# Reading an antibody interface on an Arm DNA-binding domain

## The target and its site

The target was an Arm DNA-binding domain-containing protein from Paenibacillaceae, and the sequence shown may be only one domain of it. Domains of this name are best known from integrases, where they help to grip DNA.

Target sequence: MIPRRDESIFTSCQVLKINDKGVLQIMEETTQGERINRPITPQDWKDIEKKLHDFYDRVELICDGYYVSLVLRRYGQFRNVIAVYVNGVIEGKWWIEDCEERRRFFCPRTKDMMTKKDKADLKKISKKMLKEMEAKSKYTHYEPYWSSFRLLKSHLIKNNKVIEMVVTNANE

The binder was an antibody Fv, a pair of variable domains called VH and VL. Residues are numbered sequentially along each chain shown, not by an antibody numbering scheme.

Starting design: VH: QVQLQQSGAELSKPGASVKMSCKASGYGLTYLRMHWIKQRPGQGLEWIGYINPNRGRTEYNQNFKDKATLTADKSSSTAYMELSSLTSEDSAVYYCARFVVHPSYWGQGTTLTVSS VL: DIQLTQSPSSLAVSAGDNVTMSCKSSQSFLFPFLKHLFMAWYQQKPGQSPKLLIYWAEDRASGVPDRFTGSGSGTDFTLTISRVQVEDLAIYYCHQDLLSNTFGGGTKLEIK

The predicted pose of the binder on its target:
């Protein structure tokens, strides 16, 4: 019986990465040890923020069973955003239809269709009508692009019960 | 060299059921959606549905809701598709595809032949 | 349910030619605040599995030569192949995942 020294210490695994063109793809990675999930810690959140500030290509979370990838992307000429991929994708219906994925992971943005002038003019007529029209004039849309890590972190914690890091259970 | 390994060709009789598999190596299958696509001989591609293996959440093309059942075994990194009440219209190559932005990594296909 | 109609169903060209093929959608891909057009193009060479070429209407997948160009908006989308090469012999499919998933019927490209 031959000792099994070498056959159990390396695994090939597939990871989600952004290539040089900003394209999310599956890549094979050889690791030493088994990959496991563990609860996220406050230090992990700090490390993630640093990675996203310093432009790393591997930030992976498990949020209530969803595989969440956080990717720093250029937005216009002068700013960056954090893009959120869910189970490896940004799906078109999450922008359009109410669904669990957009509530958990997309940035809600509310736009008020009434101007300050519209509100002032309507208030002169009726405070009750102003309240009714304000409720109907607000529009919320969702997108997977976050300008603030702090707001993204807060949103993830608020909307997901269990958030985990993927770590390698390395040998000695 | 991302690989999806599908089960071998199947020969089945009308009215039977068949269960085919799609296995991927490594961590990603547990969390990534697995899509299934049908292609009849000389015909185009037809989306069947997907499964998220981690929680078993599925979505189906309406045309396949009563035909296909998608399951997954997280411990073996294997997704399954079962086709029921087989007819000659089910004779096709069936692909699994790994879900990254769009289905971008495809298995080699499983040929199903249904003949009396 | 979004239906995709591809044209032409087939075409034959000489190596070095430029070709354009069309995918028309039953529903517009223009929505308020939607920042991507969820249309993709796949290449399927004889005896092979499909390969992603273009996603979000115009973005090339990794490893795809720049002679493949996707464009379009609304209901009308095109794939253009410049300086067609012999290895481009394939059937080309459009695919949408804006709402559910749908493939077009395909355009077969032959090289004379």

Everything below, structures and outcomes alike, was computed; no binding was measured.

In the starting model, VH covered a mixed surface of the target. Its CDR-H1 lay near Asn37, Ile62 and Tyr67, its CDR-H3 reached Ile26, Tyr85 and Gly88, and its CDR-H2 placed charged residues beside Lys93 and Glu101. VL covered the neighboring helix around Trp94, Trp95 and Ile96. There, Lys35 of CDR-L1 formed a salt bridge with the target's Glu143, while Phe31, Phe33, Leu34 and Phe38 supplied greasy contacts. The site therefore offered both oily patches and charges of either sign.

Each variant below was built on the template, meaning the best design so far, and compared with it.

## 1. VH N52L

Asn52 sat in CDR-H2 and made only slight contact with the target's Asn87. The mutation replaced a polar amide with a branched, nonpolar side chain.

The variant came out ahead in the prediction and became the new template. Leu52 packed against Asn87, and Arg55 of VH now lay near the target's Arg104, a pairing of like charges that would not be expected to help. The likely reason for the gain was the fuller contact made by leucine at a spot where asparagine had done little.

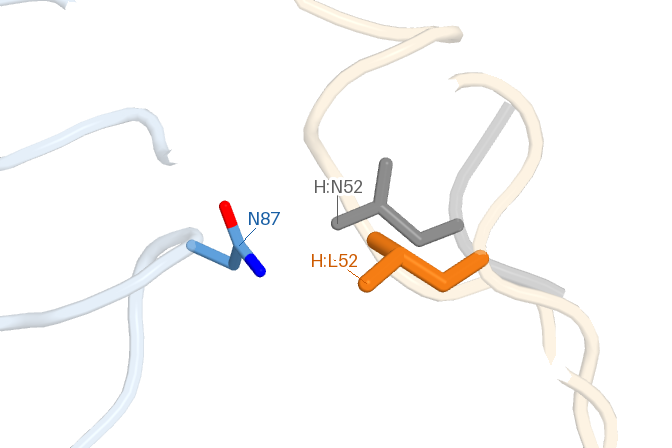
Close-up of VH N52L, with the old side chain in gray, the new one in orange and the target's Asn87 in blue. Only one of the repeated predictions is pictured each time, with dashes for its possible hydrogen bonds; the text counts only contacts that most of the models share.

## 2. VH V101T

Val101, in CDR-H3, packed against the target's Val23 and Tyr85 and shared a backbone-to-backbone hydrogen bond with Gly88. Threonine is similar in size but carries a hydroxyl.

Predicted affinity was essentially unchanged, so the template stayed as it was. Thr101 still touched Val23, and its side chain hydrogen-bonded to the backbone of Leu24, but the contact with Tyr85 and the Gly88 backbone pairing were gone. The new hydrogen bond may roughly have paid for what was lost.

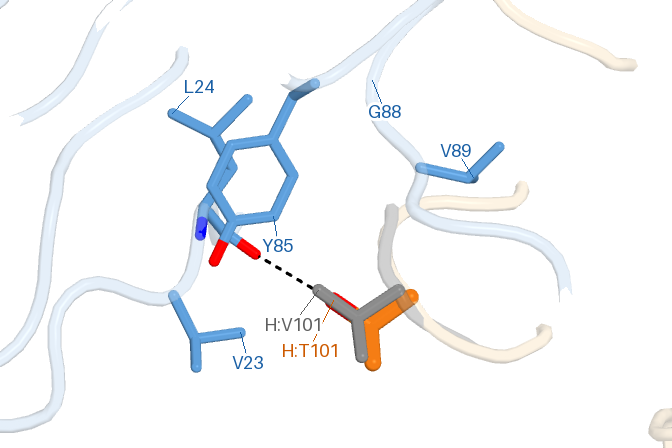
Close-up of VH V101T with the target's Val23, Leu24, Tyr85, Gly88 and Val89.

## 3. VH L52F + VL D97S + VL L98K

Three mutations were combined. Leu52 of VH packed on the target's Asn87. In CDR-L3 of VL, Asp97 lightly touched Glu91 and Gly92, while Leu98 packed on Gly92 and Ile96 and paired backbone to backbone with Lys93.

The variant fell far behind in silico, and the template was kept. The modelling did not settle on a trustworthy placement, so there were no new contacts to interpret. One plausible contributor was L98K, which put a positive charge where a nonpolar side chain had met Ile96, close to the target's Lys93. The three mutations were not separated, however, so none can be blamed alone.

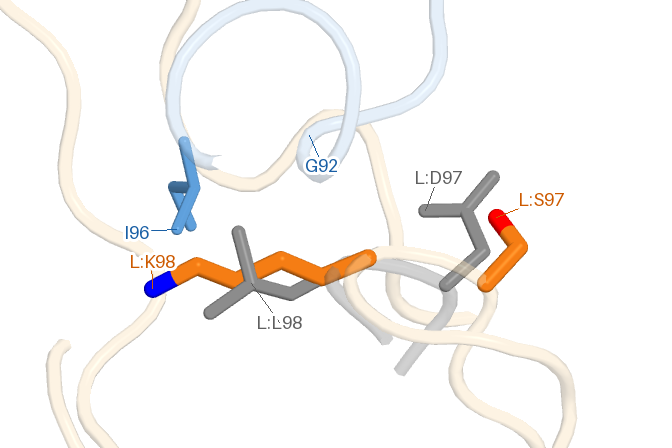
Close-up of VL L98K and D97S with the target's Gly92 and Ile96.

## 4. VH R98F

Arg98, at the start of CDR-H3, hydrogen-bonded to the target's Gln14 and packed on Ile26. Phenylalanine kept the bulk but gave up the charge and the hydrogen-bonding groups.

The modelled interface deteriorated, and the template was retained. Phe98 still packed on Ile26, and nearby VH residues Leu29 and Leu32 picked up contacts with Ile26 and Leu16. Against that, the Arg98 bond to Gln14 disappeared, as did the bond from VH Asn54 to the backbone of Gly65. The loss of polar contacts probably outweighed the extra greasy ones.

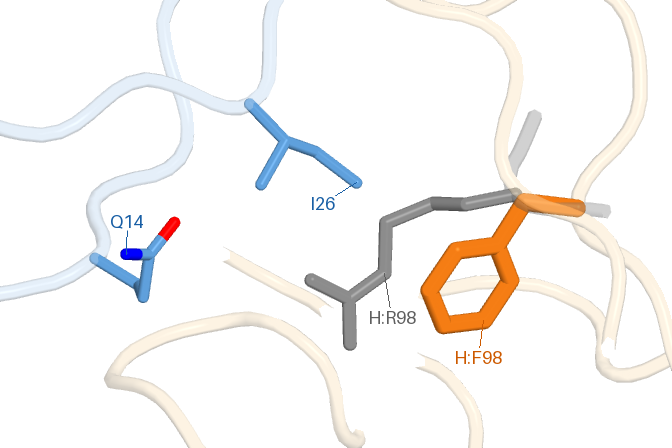
Close-up of VH R98F with the target's Gln14 and Ile26.

## 5. VL W56K

Trp56, in CDR-L2, made light contact with the target's Arg73, Tyr85 and Tyr145. The mutation exchanged a broad aromatic ring for a flexible, positively charged chain.

Predicted affinity fell steeply, and the template did not change. Again the model gave no dependable pose, so the new contacts could not be read. A likely explanation is that lysine lost the aromatic surface and brought a positive charge toward Arg73.

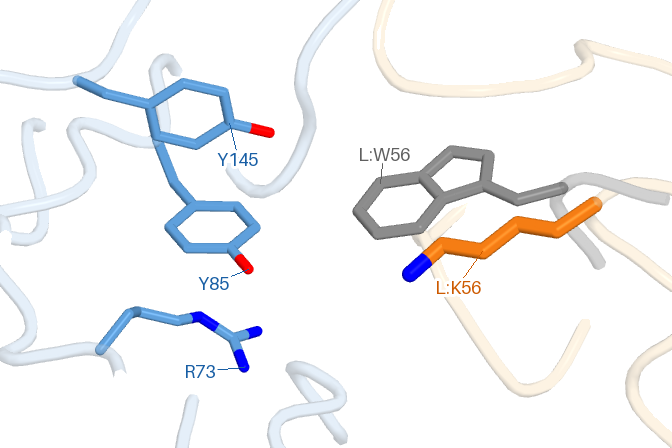
Close-up of VL W56K with the target's Arg73, Tyr85 and Tyr145.

## 6. VH L32M

Leu32, in CDR-H1, packed on the target's Ile26. Methionine is also nonpolar, but longer and more flexible.

The variant was predicted to bind about as well as the template, which stayed in place. Met32 spread over Leu16, Tyr67, Asn87 and Gly88. Elsewhere in VH, Tyr31 lost its hydrogen bond to Asn37 and Arg98 lost its bond to Gln14. The wider reach of methionine may have been offset by those polar losses.

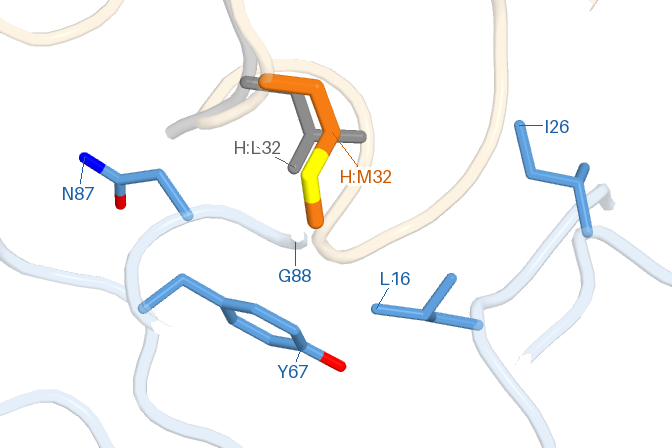
Close-up of VH L32M with the target's Leu16, Ile26, Tyr67, Asn87 and Gly88.

## 7. VH Y31L

Tyr31, also in CDR-H1, hydrogen-bonded to the target's Asn37 and packed on Ile62 and Tyr67. Leucine offered a nonpolar side chain with neither ring nor hydroxyl.

The variant underperformed in silico, leaving the template unchanged. Leu31 kept only its contact with Tyr67. Leu29 of VH moved onto Gln14 and Ile26, while the Arg98 bond to Gln14 was lost. The probable cause was that leucine could replace neither the hydrogen bond nor the full aromatic contact of tyrosine.

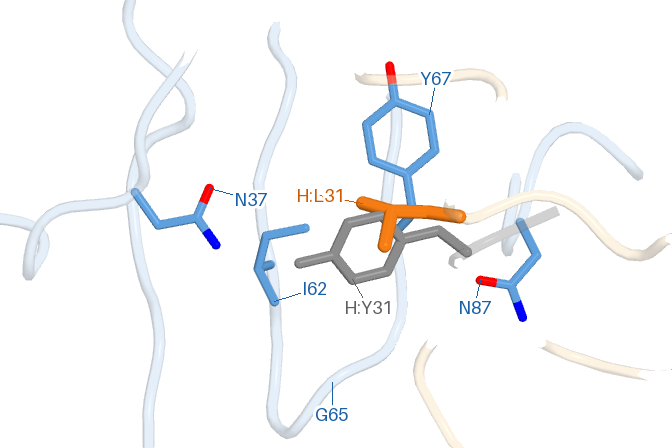
Close-up of VH Y31L with the target's Asn37, Ile62, Gly65, Tyr67 and Asn87.

## 8. VH V100D

Val100, in CDR-H3, packed on the target's Leu16, Leu24, Gln25 and Ile26. The mutation put an acidic side chain into this largely greasy setting.

The variant was expected to enhance affinity, and it became the new template. The pose shifted, and Asp100 formed a salt bridge with the target's Arg58. VH His102 gained a hydrogen bond and packing with Tyr85, and VL Trp56 packed on Ile90. In exchange, VH Arg55 lost its salt bridge with Glu100, and Arg98 lost its bond to Gln14. The opposite charges of Asp100 and Arg58 offer the simplest explanation, although the shift altered several contacts at once.

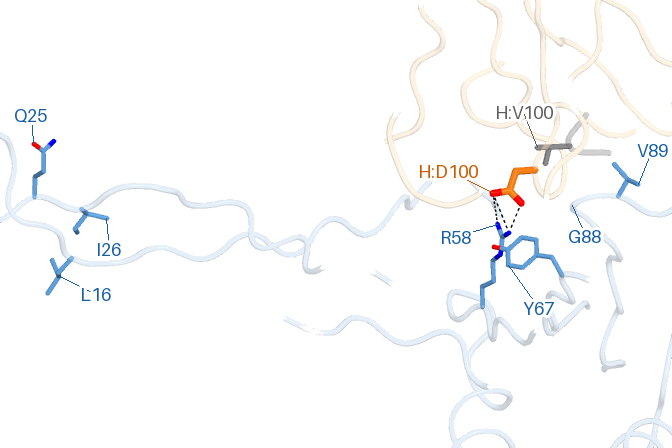
Close-up of VH V100D with the target's Leu16, Gln25, Ile26, Arg58, Tyr67, Gly88 and Val89.

## 9. VH P53A + VH F99L + VL L98F

Pro53, in CDR-H2, had no steady target contact. Phe99, in CDR-H3, brushed Asn87, Gly88 and Val89. Leu98 of VL packed on Gly92 and Ile96 and paired backbone to backbone with Lys93.

The combination was predicted to be much weaker than the template, which was kept. Ala53 and Leu99 made no steady contact. Phe98 of VL kept its backbone pairing and its packing on Gly92, but not its contact with Ile96. The pose moved, and the Asp100 salt bridge with Arg58 was lost. That loss may have contributed, but the trial could not assign the drop to any one mutation.

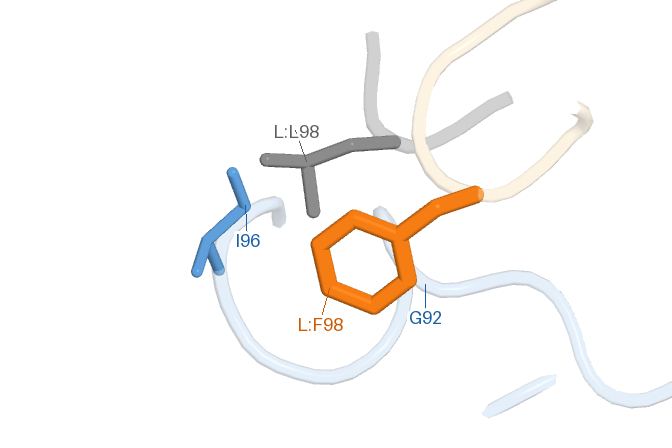
Close-up of VL L98F with the target's Gly92 and Ile96.

## 10. VH V101L

Val101 now packed on the target's Arg58 and Tyr85, still paired through its backbone with Gly88. Leucine added only a little nonpolar bulk.

Even so, the modelled interface deteriorated sharply, and the template stood. The pose shifted, and Leu101 turned up against Leu24, Gln25 and Ile26. VH Arg55 regained its salt bridge with Glu100, but Tyr27 lost its packing on Arg35 and Val166, and Leu32 lost Tyr67. The extra size of leucine was probably poorly accommodated in the original position.

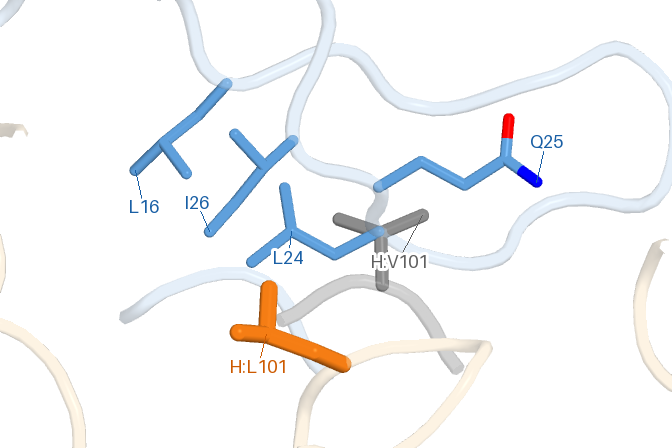
Close-up of VH V101L, with the old binder laid onto the new pose and the target's Leu16, Leu24, Gln25 and Ile26 drawn.

## 11. VH R57K

Arg57, in CDR-H2, formed a salt bridge with the target's Glu101. Lysine kept the positive charge on a different end group.

Predicted affinity barely moved, and the template was unchanged. Lys57 only grazed Glu101, so the close salt bridge was no longer seen. The retained positive charge near an acidic residue may have been enough.

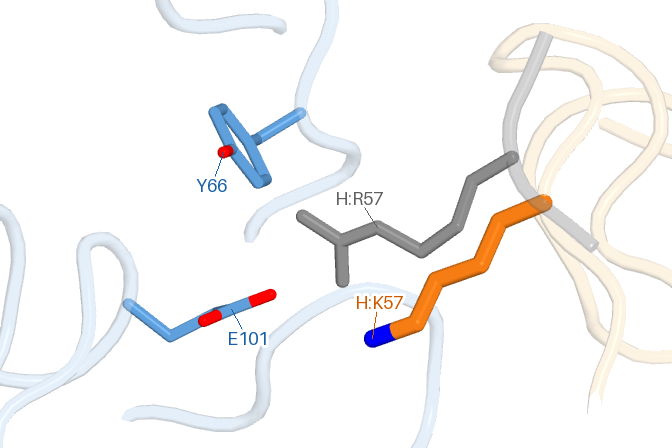
Close-up of VH R57K with the target's Tyr66 and Glu101.

## 12. VH G28R + VH R33Q + VH P103R

Gly28, in CDR-H1, and Pro103, in CDR-H3, had no steady contact with the target. Arg33, in CDR-H1, packed on Glu91 and formed a salt bridge with it. The three mutations added two positive charges and removed one.

The variant outperformed the template in silico and replaced it. Arg28 formed a salt bridge with Glu60, hydrogen-bonded to Tyr67 and packed on Arg58 and Tyr67, despite lying near the like charges of Arg35 and Arg58. Gln33 hydrogen-bonded to Glu91 and packed on Val89, and Arg103 formed a salt bridge with Glu28. The pose shifted, and VH Tyr50 also began to contact Glu91. The two new salt bridges were a likely source of the gain, but the mutations' separate shares are unknown.

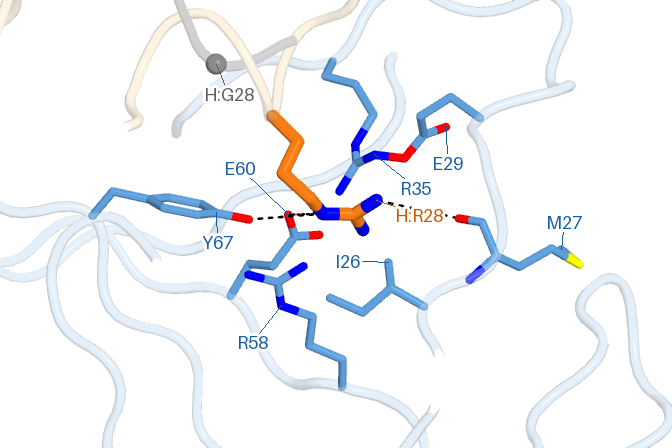
Close-up of VH G28R with the target's Ile26, Met27, Glu29, Arg35, Arg58, Glu60 and Tyr67.

## 13. VH V101T

This mutation returned on a changed template. Val101 packed on the target's Tyr85 and kept its backbone pairing with Gly88.

This time the variant came out behind in the prediction, and the template was retained. Thr101 still packed on Tyr85, and its side chain hydrogen-bonded to the backbone of Ile90, but the Gly88 pairing was gone and VH Tyr50 no longer packed on Glu91. The same pairing had vanished in the earlier test without a predicted penalty, so its loss alone does not explain the result. The surroundings seem to have mattered.

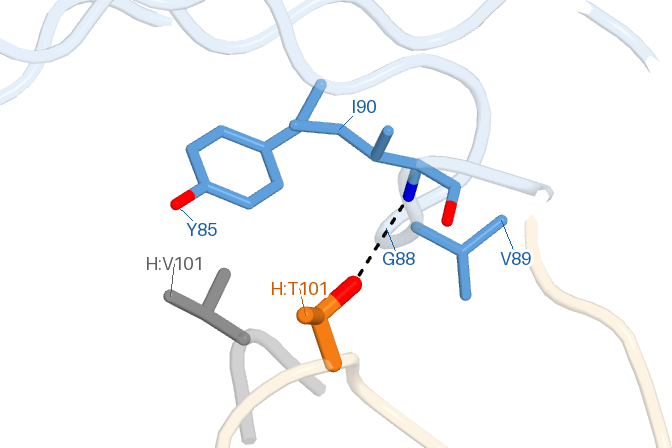
Close-up of VH V101T, with the old binder laid onto the new pose and the target's Tyr85, Gly88, Val89 and Ile90 drawn.

## 14. VH N54S

Asn54, in CDR-H2, lightly touched the target's Gly65. Serine is smaller but still polar.

The prediction showed no meaningful change, so the template remained. Ser54 made similarly light contact with Gly65 and Asn87. VH Tyr50 lost its contacts with Glu91, yet no penalty followed. Swapping one small polar group for another at a lightly used position probably cost little.

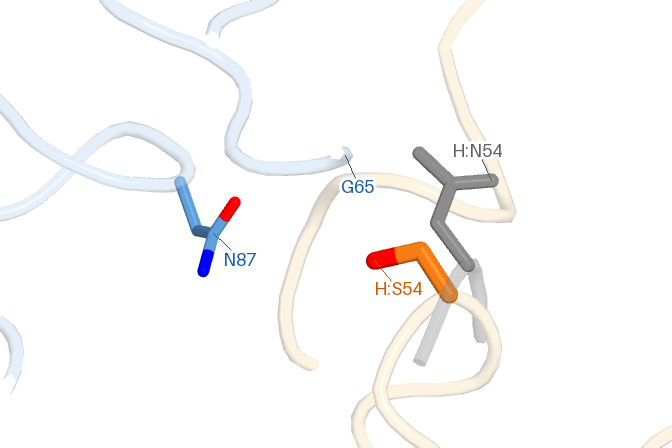
Close-up of VH N54S with the target's Gly65 and Asn87.

## 15. VL D97T

Asp97, in CDR-L3, paired backbone to backbone with the target's Gly92. Threonine removed the negative charge.

The variant ran level with the template in silico, and the template was kept. Thr97 preserved the backbone pairing. The pose shifted, and VH Tyr27 lost its hydrogen bond to Asn37 and its packing on Val166. The preserved pairing suggests why the side-chain change mattered so little, though the contacts do not show what offset the Tyr27 losses.

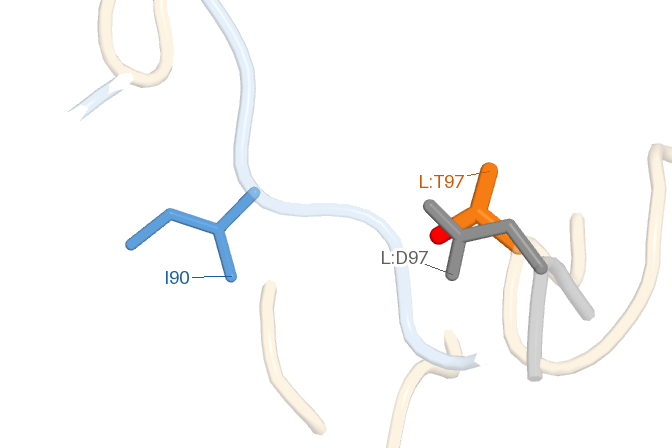
Close-up of VL D97T with the target's Ile90.

## 16. VL N101Y

Asn101, in CDR-L3, had no steady target contact. Tyrosine brought a large aromatic ring with a hydroxyl.

Predicted affinity held steady, and the template was not replaced. Tyr101 hydrogen-bonded to Glu91 and packed on it, but VH Tyr50 lost the same kinds of contact with that residue. One tyrosine seems to have taken over from the other, with little net gain.

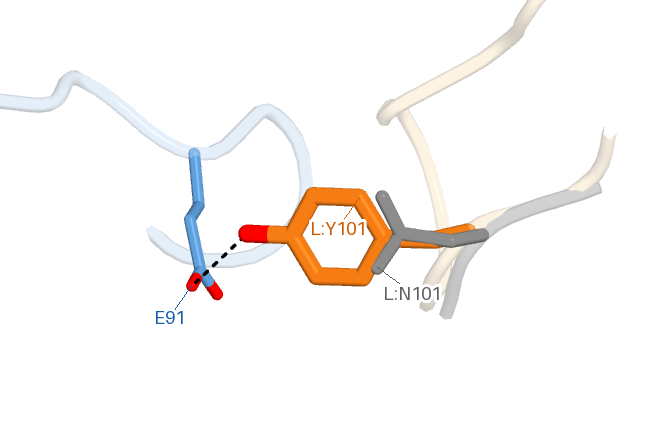
Close-up of VL N101Y, with the old binder laid onto the new pose and the target's Glu91 drawn.

## The final design

The best design overall was the template set by G28R + R33Q + P103R, which also carried N52L and V100D. All five mutations lay in VH. Its predicted affinity was far better than that of the starting design, and its modelled interface was a confident one.

Final design: VH: QVQLQQSGAELSKPGASVKMSCKASGYRLTYLQMHWIKQRPGQGLEWIGYILPNRGRTEYNQNFKDKATLTADKSSSTAYMELSSLTSEDSAVYYCARFDVHRSYWGQGTTLTVSS VL: DIQLTQSPSSLAVSAGDNVTMSCKSSQSFLFPFLKHLFMAWYQQKPGQSPKLLIYWAEDRASGVPDRFTGSGSGTDFTLTISRVQVEDLAIYYCHQDLLSNTFGGGTKLEIK

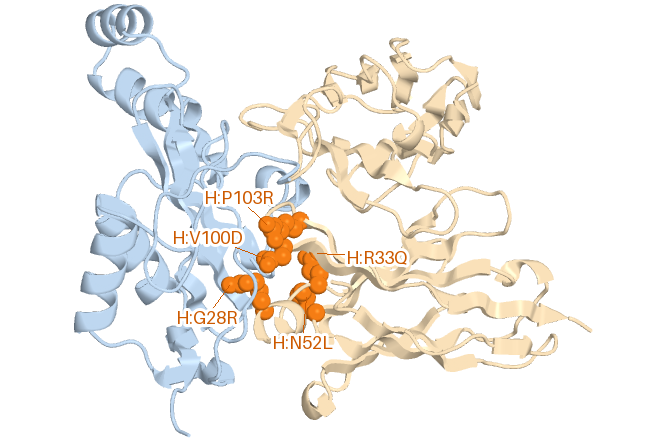
The whole final complex, with the target in pale blue, the binder in pale orange and the side chains that differ from the start as orange spheres.

## What this target wants from a binder

The predictions favored charges placed opposite their partners. At VH position 100, an acid facing Arg58 was preferred to valine. Arginines at VH 28 and 103, facing Glu60 and Glu28, arrived in a favorable combination, though neither was tested alone. At VH 57, arginine and lysine served equally well opposite Glu101.

Shape and polarity mattered too. VH 52 favored leucine over asparagine beside Asn87, while phenylalanine there was tried only within a failing combination. VH 31 favored tyrosine over leucine, and VH 98 favored arginine over phenylalanine, at least before V100D changed the pose. VH 32 accepted leucine or methionine. At VH 101, valine was the safest choice: leucine was strongly disfavored, and threonine was neutral on one template and worse on another.

On VL, the predictions favored keeping Trp56 rather than introducing lysine. Leu98 is also best left alone, with some doubt, because both of its replacements were tested alongside other mutations. VL 97 and 101 and VH 54 tolerated change with little effect. The CDR-L1 contacts with Trp95, Tyr145 and Glu143 looked extensive in the model but were never varied, so their importance remains an open question.